Target, a STAS domain-containing protein from Actinomycetes: MHVIVGTDRTRIVLSGEVDADLGPELQEATAEAEQRGLPIEVDAHHVTFMDSSGVAFLARLSIRSEHRVRLLRVPPTVRFLLEVTRIGELLDVVDDDDTAEPFEPVDSTTP

Starting binder, a nanobody (VHH): QVQLVESGGGLVQPGGSLRLSCAASGFTSSSIIIRAMGWFRQAPGQGLEAVAAISDDGSITYYADSVKGRFTISRDNSKNTLYLQMNSLRAEDTAVYYCAALAVDEYDYDLWFMYWGQGTLVTVSS

Predicted structure:
């Protein structure tokens, strides 16, 4: 998982298995994104598995943000979870790759 | 307490069929609402793979690309039972299959839970 802070948005890049083992990292990412106060993007392209911990993260991030969180490049397994939990109603789920546009980072935080 | 109990695993030849069942109990007394159920599998030395999933009313389904057209997920709400019909089985389908349920607290819709069965072994071998 990586957090990329740009001039006009924060991007959280998720990869692999998103479960309880990522709890501390997810809390840190949420706190950093909230502190910055910028629009948040979550890139899920490389997520292979997500459980209720991942769903809770997306819900908390959306509730704590002043802007609707944009969720990018959503795998079918994650899309299923968003639909059945209705957490997708709290997010802007982006369906195409146009929205993965590059941006210029101001700070870069890596785990 | 919530329990998921799988059955139907075993040894089968390539091209054969198996039907897995998962009986769910303890939800009414636990004040939780099942929103989806599914099957996951894990082959030796591999990560967990989502195989198929279905929403509580059956309106939303998921299948892994590797099983589409061969496997069918279904549920019988009157029995709180989840099924996986596995046809045209291949050696690469050999794995421990787990039943899982995604549920939410009846009174706090921010509280989500994942429940897992014990797993049932499916071996596809000549």
């Amino acid at each position: 998982m990586h957090v990329i802070v740009g001039t006009d948005r924060t991007r959280i890049v998720l990869s692999g298995e998103v479960d309880a083992d990522l709890g501390p990292e997810l809390q840190e990412a949420t706190a950093e994104a909230e502190q910055r106060g910028l629009p948040i993007e979550v890139d899920a392209h490389h997520v292979t598995f997500m459980d209720s911990s991942g769903v809770a993260f997306l819900a908390r991030l959306s509730i704590r943000s002043e802007h609707r969180v944009r969720l990018l490049r959503v795998p079918p397994t994650v899309r299923f979870l968003l639909e059945v939990t209705r957490i997708g109603e709290l997010l802007d789920v982006v369906d195409d790759d146009d929205t993965a546009e590059p941006f210029e980072p101001v700070d870069s935080t890596t785990p | 307490q919530v329990q998921l109990v799988e059955s139907g695993g075993g040894l089968v030849q390539p091209g054969g069929s198996l039907r897995l069942s998962c009986a769910a109990s303890g939800f009414t007394s636990s004040s939780i609402i099942i929103r989806a159920m599914g099957w996951f599998r894990q082959a030796p030395g591999q990560g967990l793979e989502a195989v198929a999933a279905i929403s509580d009313d059956g309106s939303i389904t998921y299948y892994a690309d590797s099983v589409k057209g061969r496997f069918t997920i279904s549920r019988d709400n009157s029995k709180n039972t989840l099924y996986l019909q596995m046809n045209s089985l291949r050696a690469e389908d050999t794995a421990v299959y787990y039943c899982a349920a995604l549920a939410v607290d009846e009174y706090d819709y921010d509280l989500w839970f994942m429940y897992w069965g014990q797993g049932t072994l499916v071996t596809v071998s000549s």

The site spanned two helical stretches of the target, Ser52 to Arg64 and Pro76 to Ile87, and loop residues including Phe49 and Asp51. At the start, the binder's CDR1 and CDR2 gathered around target Phe80 and Val84, its framework covered Phe49, and its CDR3 touched Asp51 and Thr85. Numbering is sequential along each chain and follows no antibody scheme. Nothing was measured experimentally; all structures and binding effects were computational predictions.

## Mutant 1

Per the model, binding after I54L+S55Y+Y62D+W112Q moved sharply downward relative to the parent, the best design so far. No reliable pose emerged. In the parent, binder Tyr62 lay against target Pro76, Thr77 and Phe80, and binder Trp112 against Thr85, while Ile54 and Ser55 only grazed the target. Trading two aromatic rings for polar groups plausibly removed important packing, though the four substitutions could not be separated.

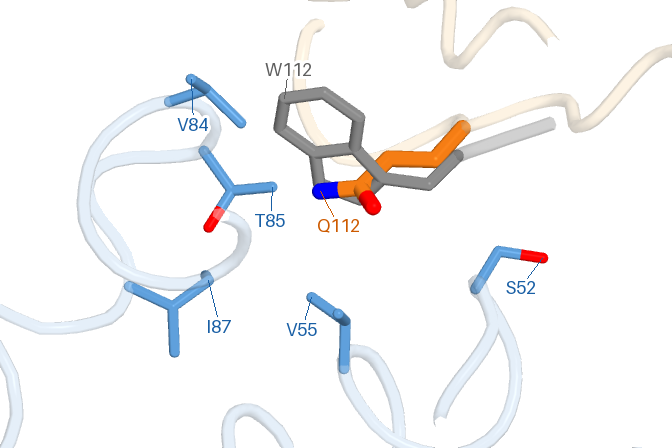
W112Q overlaid on the parent's pose near target Val55, Thr85 and Ile87, with the old side chain gray, the new one orange and target residues blue. Dashes in these pictures mark polar contacts in a single prediction; only those that persist from model to model count as bonds in the text.

## Mutant 2

Relative to the parent, R35E+I60Y made the nanobody a much poorer predicted binder, with no dependable placement. Binder Arg35 had hydrogen-bonded to the backbone of target Val84, and binder Ile60 had fitted against Phe80, Glu83 and Val84. Glutamate cannot donate that bond, and tyrosine may have been too bulky for the isoleucine's space. The starting design remained the parent.

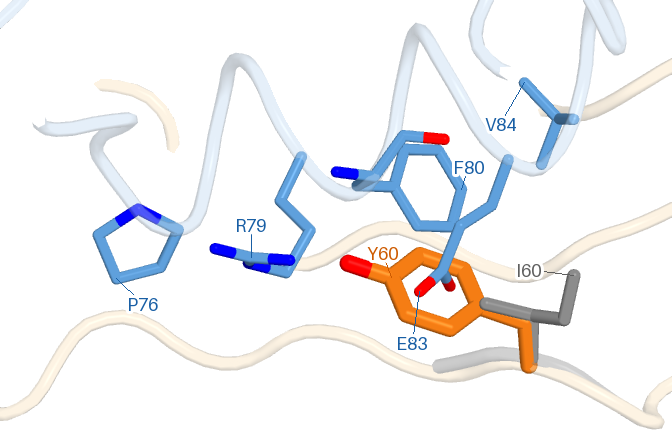
I60Y overlaid on the parent's pose beside target Phe80, Glu83 and Val84.

## Mutant 3

After L111D+M114T, the binder was predicted to bind tighter. In CDR3, Met114 had simply rested on target Asp51. Thr114 kept that contact and hydrogen-bonded with both the side chain and backbone of target Ser52, suggesting that a short hydroxyl-bearing residue suited this polar spot.

Binder Asp111 brushed target Arg60, whereas leucine had made no lasting contact, and binder Leu102 and Trp112 settled onto Ser52 and Ala56, respectively. Either substitution could have contributed, and both were carried forward.

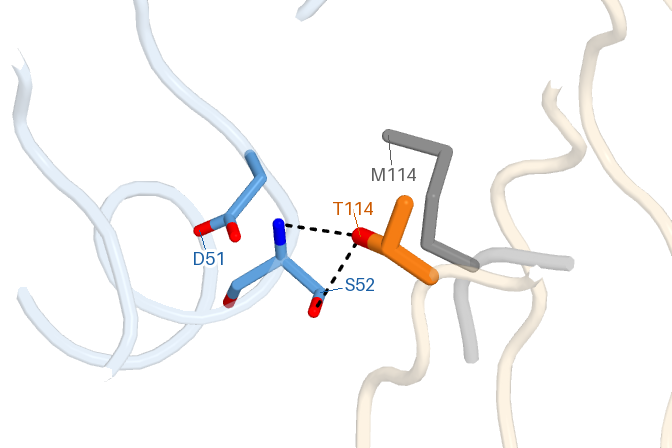
M114T beside target Asp51 and Ser52.

## Mutant 4

The I32L+D110E mutant was computed to bind the target more strongly than the parent. Binder Asp110 had leaned on target Arg60 and made a backbone hydrogen bond to it. Glu110 gave up that bond but stayed against Arg60, touched Ile63 and formed a salt bridge with Arg64. The extra methylene probably brought the carboxylate within reach of the second arginine. Binder position 32 had no steady contact before or after. This mutant became the parent.

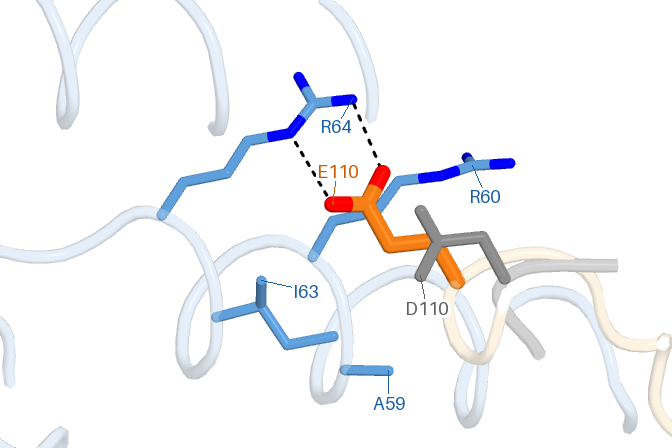
D110E among target Ala59, Arg60, Ile63 and Arg64.

## Mutant 5

Checked in silico, R35L+Y62F+F113M+T114V looked like a major downgrade. The binding geometry was left uncertain. Valine resembles binder Thr114 in shape but has no hydroxyl to offer target Ser52, and leucine could not reproduce the bond from binder Arg35 to Val84. These losses may have mattered, but binder Tyr62 also lost its hydroxyl, and Phe113, which only skimmed Ser52, lost its ring.

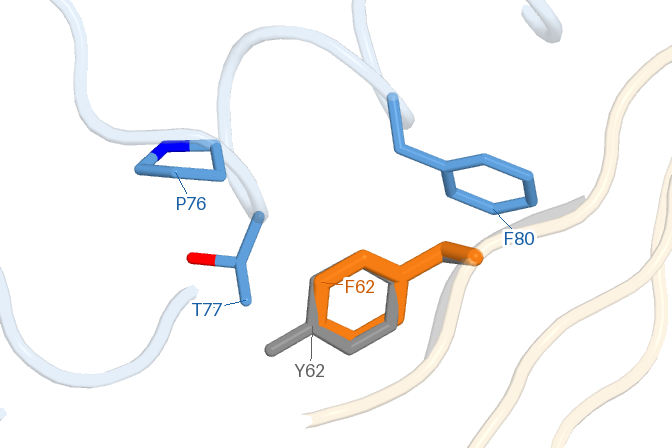
Y62F overlaid on the parent's pose near target Pro76, Thr77 and Phe80.

## Mutant 6

The predicted effect of I34L+R35F+T61Y+V104Q on binding was favorable. In CDR1, Phe35 packed against target Thr85, replacing the arginine's hydrogen bond to Val84, so that bond was evidently dispensable. The substitution also removed a positive charge that had sat near target Arg86 in the starting design, which may have helped.

Binder positions 34 and 104 still made no steady contact, position 61 still only grazed Phe80, and Glu110 drew away from target Ile63. All four substitutions passed into the new parent.

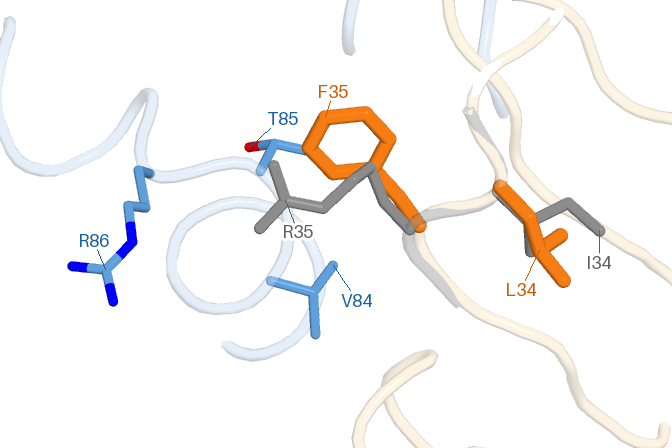
R35F and I34L with target Val84, Thr85 and Arg86.

## Mutant 7

Modelled binding after W112L+F113T fell far below the parent's, and no trustworthy pose was found. By now binder Trp112 spanned target Ser52, Val55, Ala56, Thr85 and Ile87, bridging both helical stretches. Leucine was probably too small to cover that surface. Binder Phe113 hardly met the target, though it might have supported the shape of CDR3.

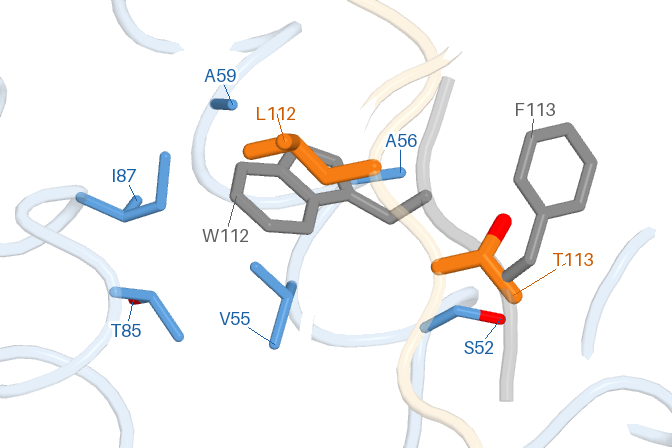
W112L and F113T near target Ser52, Val55, Ala56, Thr85 and Ile87.

## Mutant 8

L34I+F35R+Y61T+E110D, which restored four starting residues, made the nanobody a poorer binder in the prediction. Binder Asp110 no longer held the target, giving up the salt bridges to Arg60 and Arg64, and Arg35 merely brushed Val84 where phenylalanine had rested on Thr85. Binder Ser55 also lost its packing with Val84, and Trp112 with Ala56 and Ile87. Contacts at binder positions 34 and 61 were unchanged. The result was consistent with a role for glutamate's longer reach.

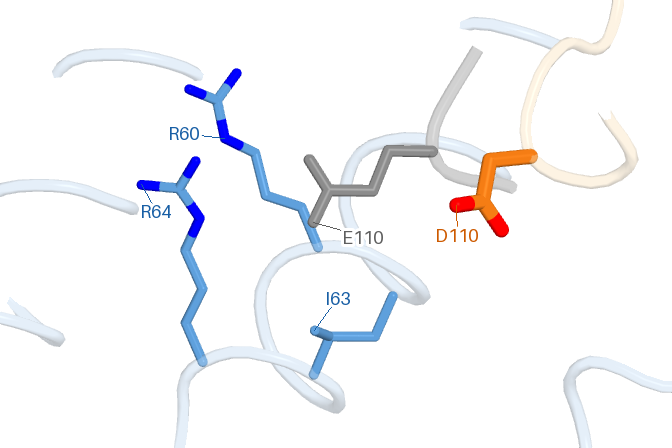
E110D with target Arg60, Ile63 and Arg64.

## Mutant 9

After L102I+W112F, the binder was expected to bind far more loosely. The contacts explained little of this. Binder Phe112 touched the same target residues as tryptophan, Ile102 kept Ser52 and added Leu81, and Phe35 gained Val84. Only the salt bridge from binder Glu110 to target Arg60 disappeared. The smaller ring may have reached the same neighbors while filling the space less well.

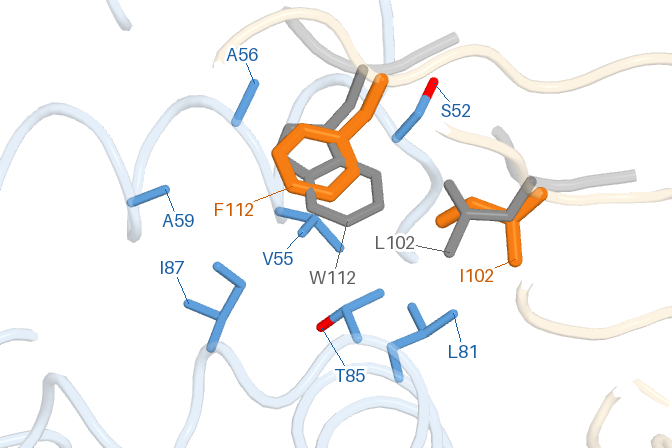
W112F and L102I among target Ser52, Val55, Ala56, Leu81, Thr85 and Ile87.

## Mutant 10

The A36L+F113A mutant bound much less strongly than the parent in the model, which could not place it with confidence. Binder Ala36 had sat directly against target Phe80 and Val84, where there may have been room for little more than a methyl group. Removing the ring of binder Phe113, despite its faint contact with Ser52, was another possible cause.

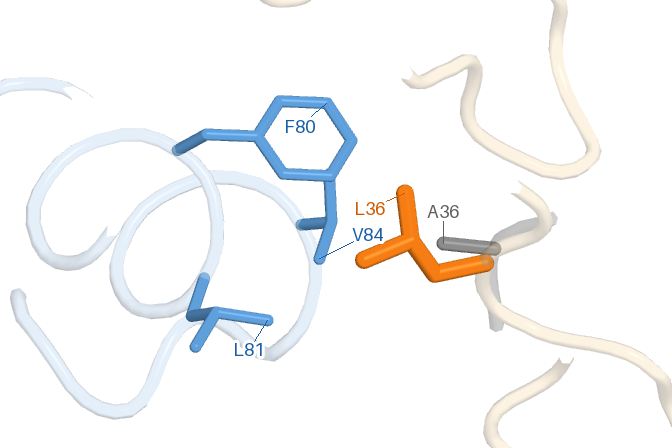
A36L overlaid on the parent's pose beside target Phe80, Leu81 and Val84.

## Mutant 11

In silico, A53V+I60D+E110I+F113Q looked like a severe downgrade, and it gave no reliable complex. Binder Ala53 and Ile60 had both contacted target Phe80. Aspartate at 60 would have put a negative charge against that ring and near target Glu83, while isoleucine at 110 could not pair with Arg60 or Arg64. Several mismatches probably added up.

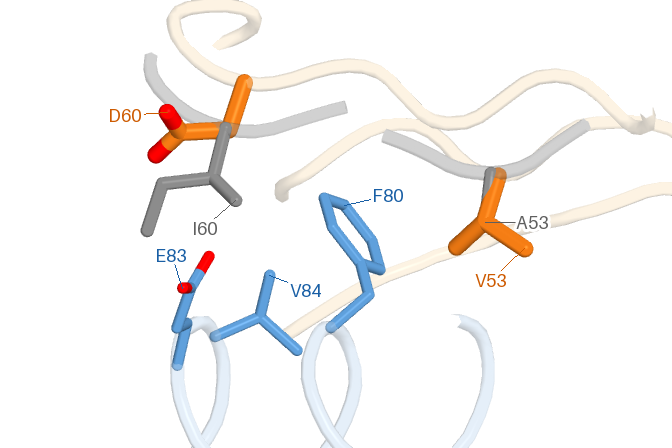
I60D and A53V with target Phe80, Glu83 and Val84.

## Mutant 12

The computed effect of Y62H+T114D on binding was detrimental. Binder Asp114 preserved the hydrogen bonds to target Ser52 but brought its negative charge close to Asp51. Binder His62 held on to Pro76 and Phe80 and lost Thr77. Charge repulsion, the smaller ring or both could have accounted for the decline.

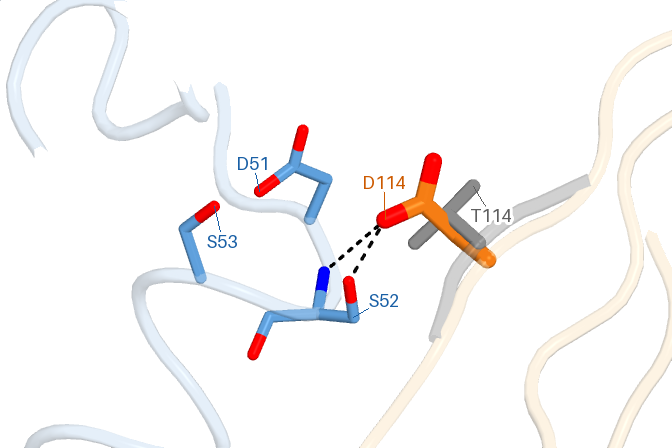
T114D beside target Asp51, Ser52 and Ser53.

## Mutant 13

Per the model, binding after A36Y+D111E dropped steeply from the parent's, leaving no convincing pose. Tyrosine at binder position 36 would likely have crowded target Phe80 and Val84, as suspected for leucine. Binder Asp111 had formed a salt bridge with Arg60 in the parent. Glutamate kept the charge and seemed the milder substitution, although it was not tested alone.

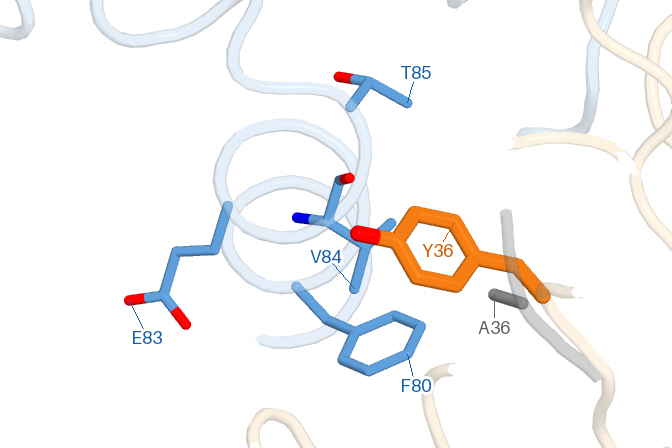
A36Y overlaid on the parent's pose near target Phe80, Glu83, Val84 and Thr85.

## Mutant 14

Relative to the parent, A36W+I54F+Y62E+T114K gave a far poorer predicted binder whose position on the target was unresolved. Larger side chains at binder positions 36 and 54 may have obstructed target Phe80, while Glu62 removed a ring that had lain against it. Lys114 offered a charge complementary to target Asp51, but replaced the threonine that had bonded with Ser52.

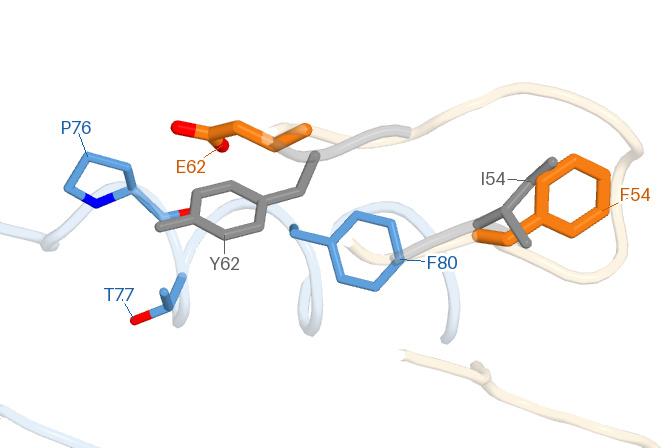
Y62E and I54F overlaid on the parent's pose with target Pro76, Thr77 and Phe80.

## Mutant 15

After F35V+L102G+E110D+W112S, the binder was predicted to hold on much more loosely, and no clear pose emerged. Each substitution shortened a contacting binder side chain: Phe35 on target Thr85, Leu102 on Ser52, Glu110 at the arginines and Trp112 between the helices. The combined loss of packing and reach was the likely reason.

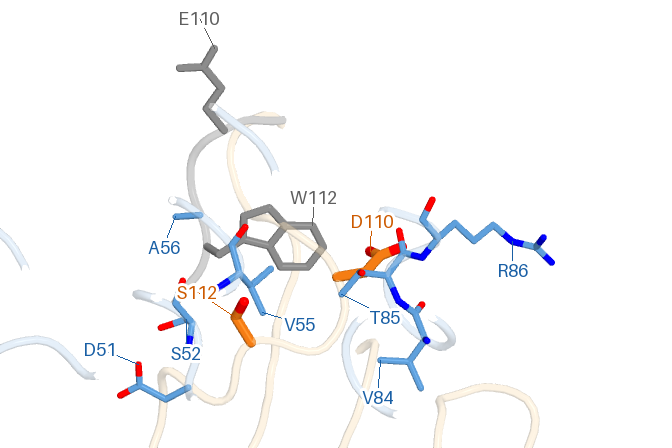
W112S and E110D overlaid on the parent's pose, with target Ser52, Val55, Ala56 and Thr85.

## Mutant 16

The S55G+F113W mutant was computed to bind far less strongly than the parent and could not be placed reliably. The old contacts were modest and offered little explanation: binder Ser55 had rested on target Val84, and Phe113 had skimmed Ser52. Glycine might have loosened CDR2, or tryptophan might have distorted CDR3.

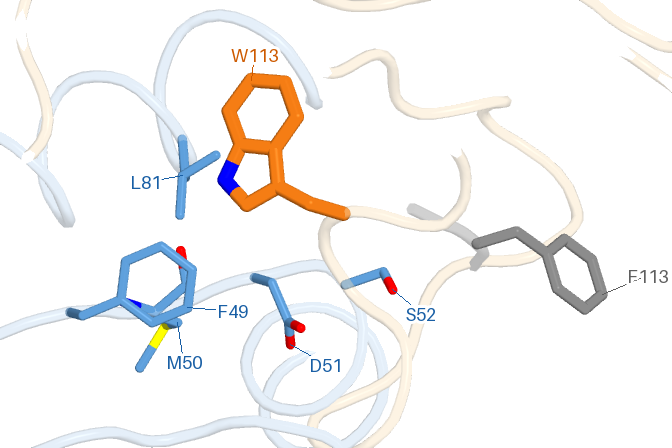
F113W overlaid on the parent's pose near target Phe49, Asp51, Ser52 and Leu81.

## Mutant 17

Checked computationally, A53I+Y61S looked like a large step down. Binder Ile53 still contacted target Phe80, but binder Ala36 lost its packing with that ring, as did Thr114 with Asp51. The bulkier residue may have wedged the surfaces apart. Binder Glu110 regained Ile63, and position 61 remained marginal to the interface, though an indirect effect of the serine could not be excluded.

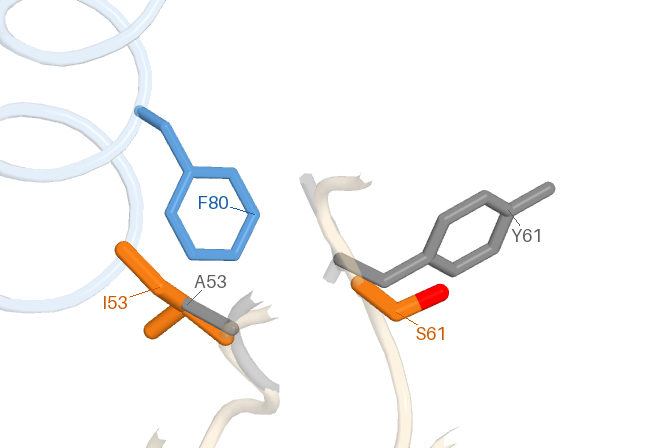
A53I and Y61S with target Phe80.

## Mutant 18

The modelled effect of I54M+L102I+Y109W+E110R on binding was strongly detrimental. Binder Arg110 touched target Ile63 but lost the salt bridges to Arg60 and Arg64, presenting a positive charge to a positive patch. Binder Trp109 gained packing with Ala59, Ile63 and Leu90, where tyrosine had only brushed Ile63, and positions 54 and 102 kept their contacts. The added nonpolar surface apparently could not offset the other changes, with the charge reversal the clearest suspect.

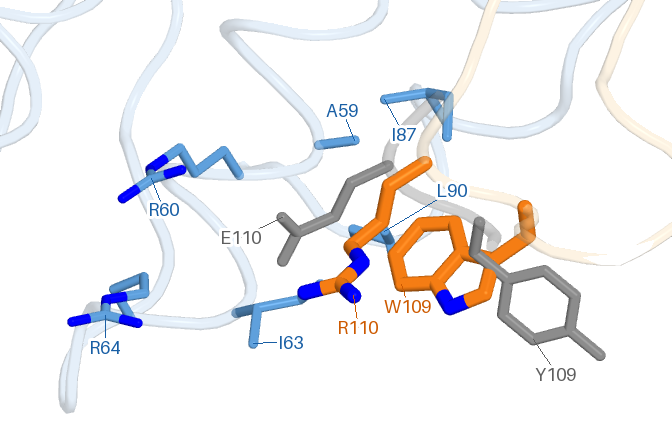
E110R and Y109W among target Ala59, Arg60, Ile63, Arg64 and Leu90.

## Final design and target preferences

Mutant 6 was the best design overall and was predicted to bind far better than the start. It carried I32L+I34L+R35F+T61Y+V104Q+D110E+L111D+M114T, and its interface was modelled with confidence.

Final sequence: QVQLVESGGGLVQPGGSLRLSCAASGFTSSSLILFAMGWFRQAPGQGLEAVAAISDDGSIYYYADSVKGRFTISRDNSKNTLYLQMNSLRAEDTAVYYCAALAQDEYDYEDWFTYWGQGTLVTVSS

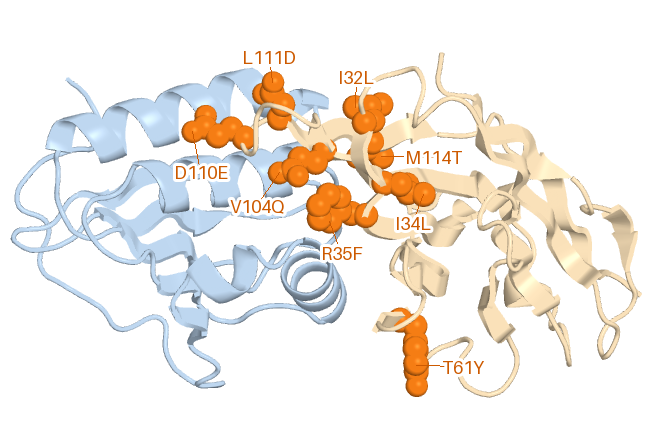
The whole final complex, with the target pale blue, the binder pale orange and side chains that differ from the start as orange spheres.

The predictions favored a close, largely nonpolar fit around target Phe80 and Val84: small alanines at binder positions 36 and 53, flanked by Ser55, Ile60 and Tyr62, with Phe35 on neighboring Thr85. They also favored the broad ring of binder Trp112 between the helices, with Leu102 against Ser52. Framework Phe40, Leu48 and Trp116 covered target Phe49 and were never varied.

At the polar parts of the site, the predictions favored neutral, hydrogen-bonding Thr114 at target Asp51 and Ser52, and acidic residues facing the target's arginines: Glu110, long enough to reach both Arg60 and Arg64, and Asp111 paired with Arg60.

They disfavored mutants that added bulk at binder positions 36 or 53, put an acid at 60, 62 or 114, shrank Trp112, or shortened, neutralized or reversed Glu110. Every mutant that replaced Phe113 also fared much worse, despite its slight contact. Because substitutions always came in groups, each of these preferences remained an inference about predicted binding.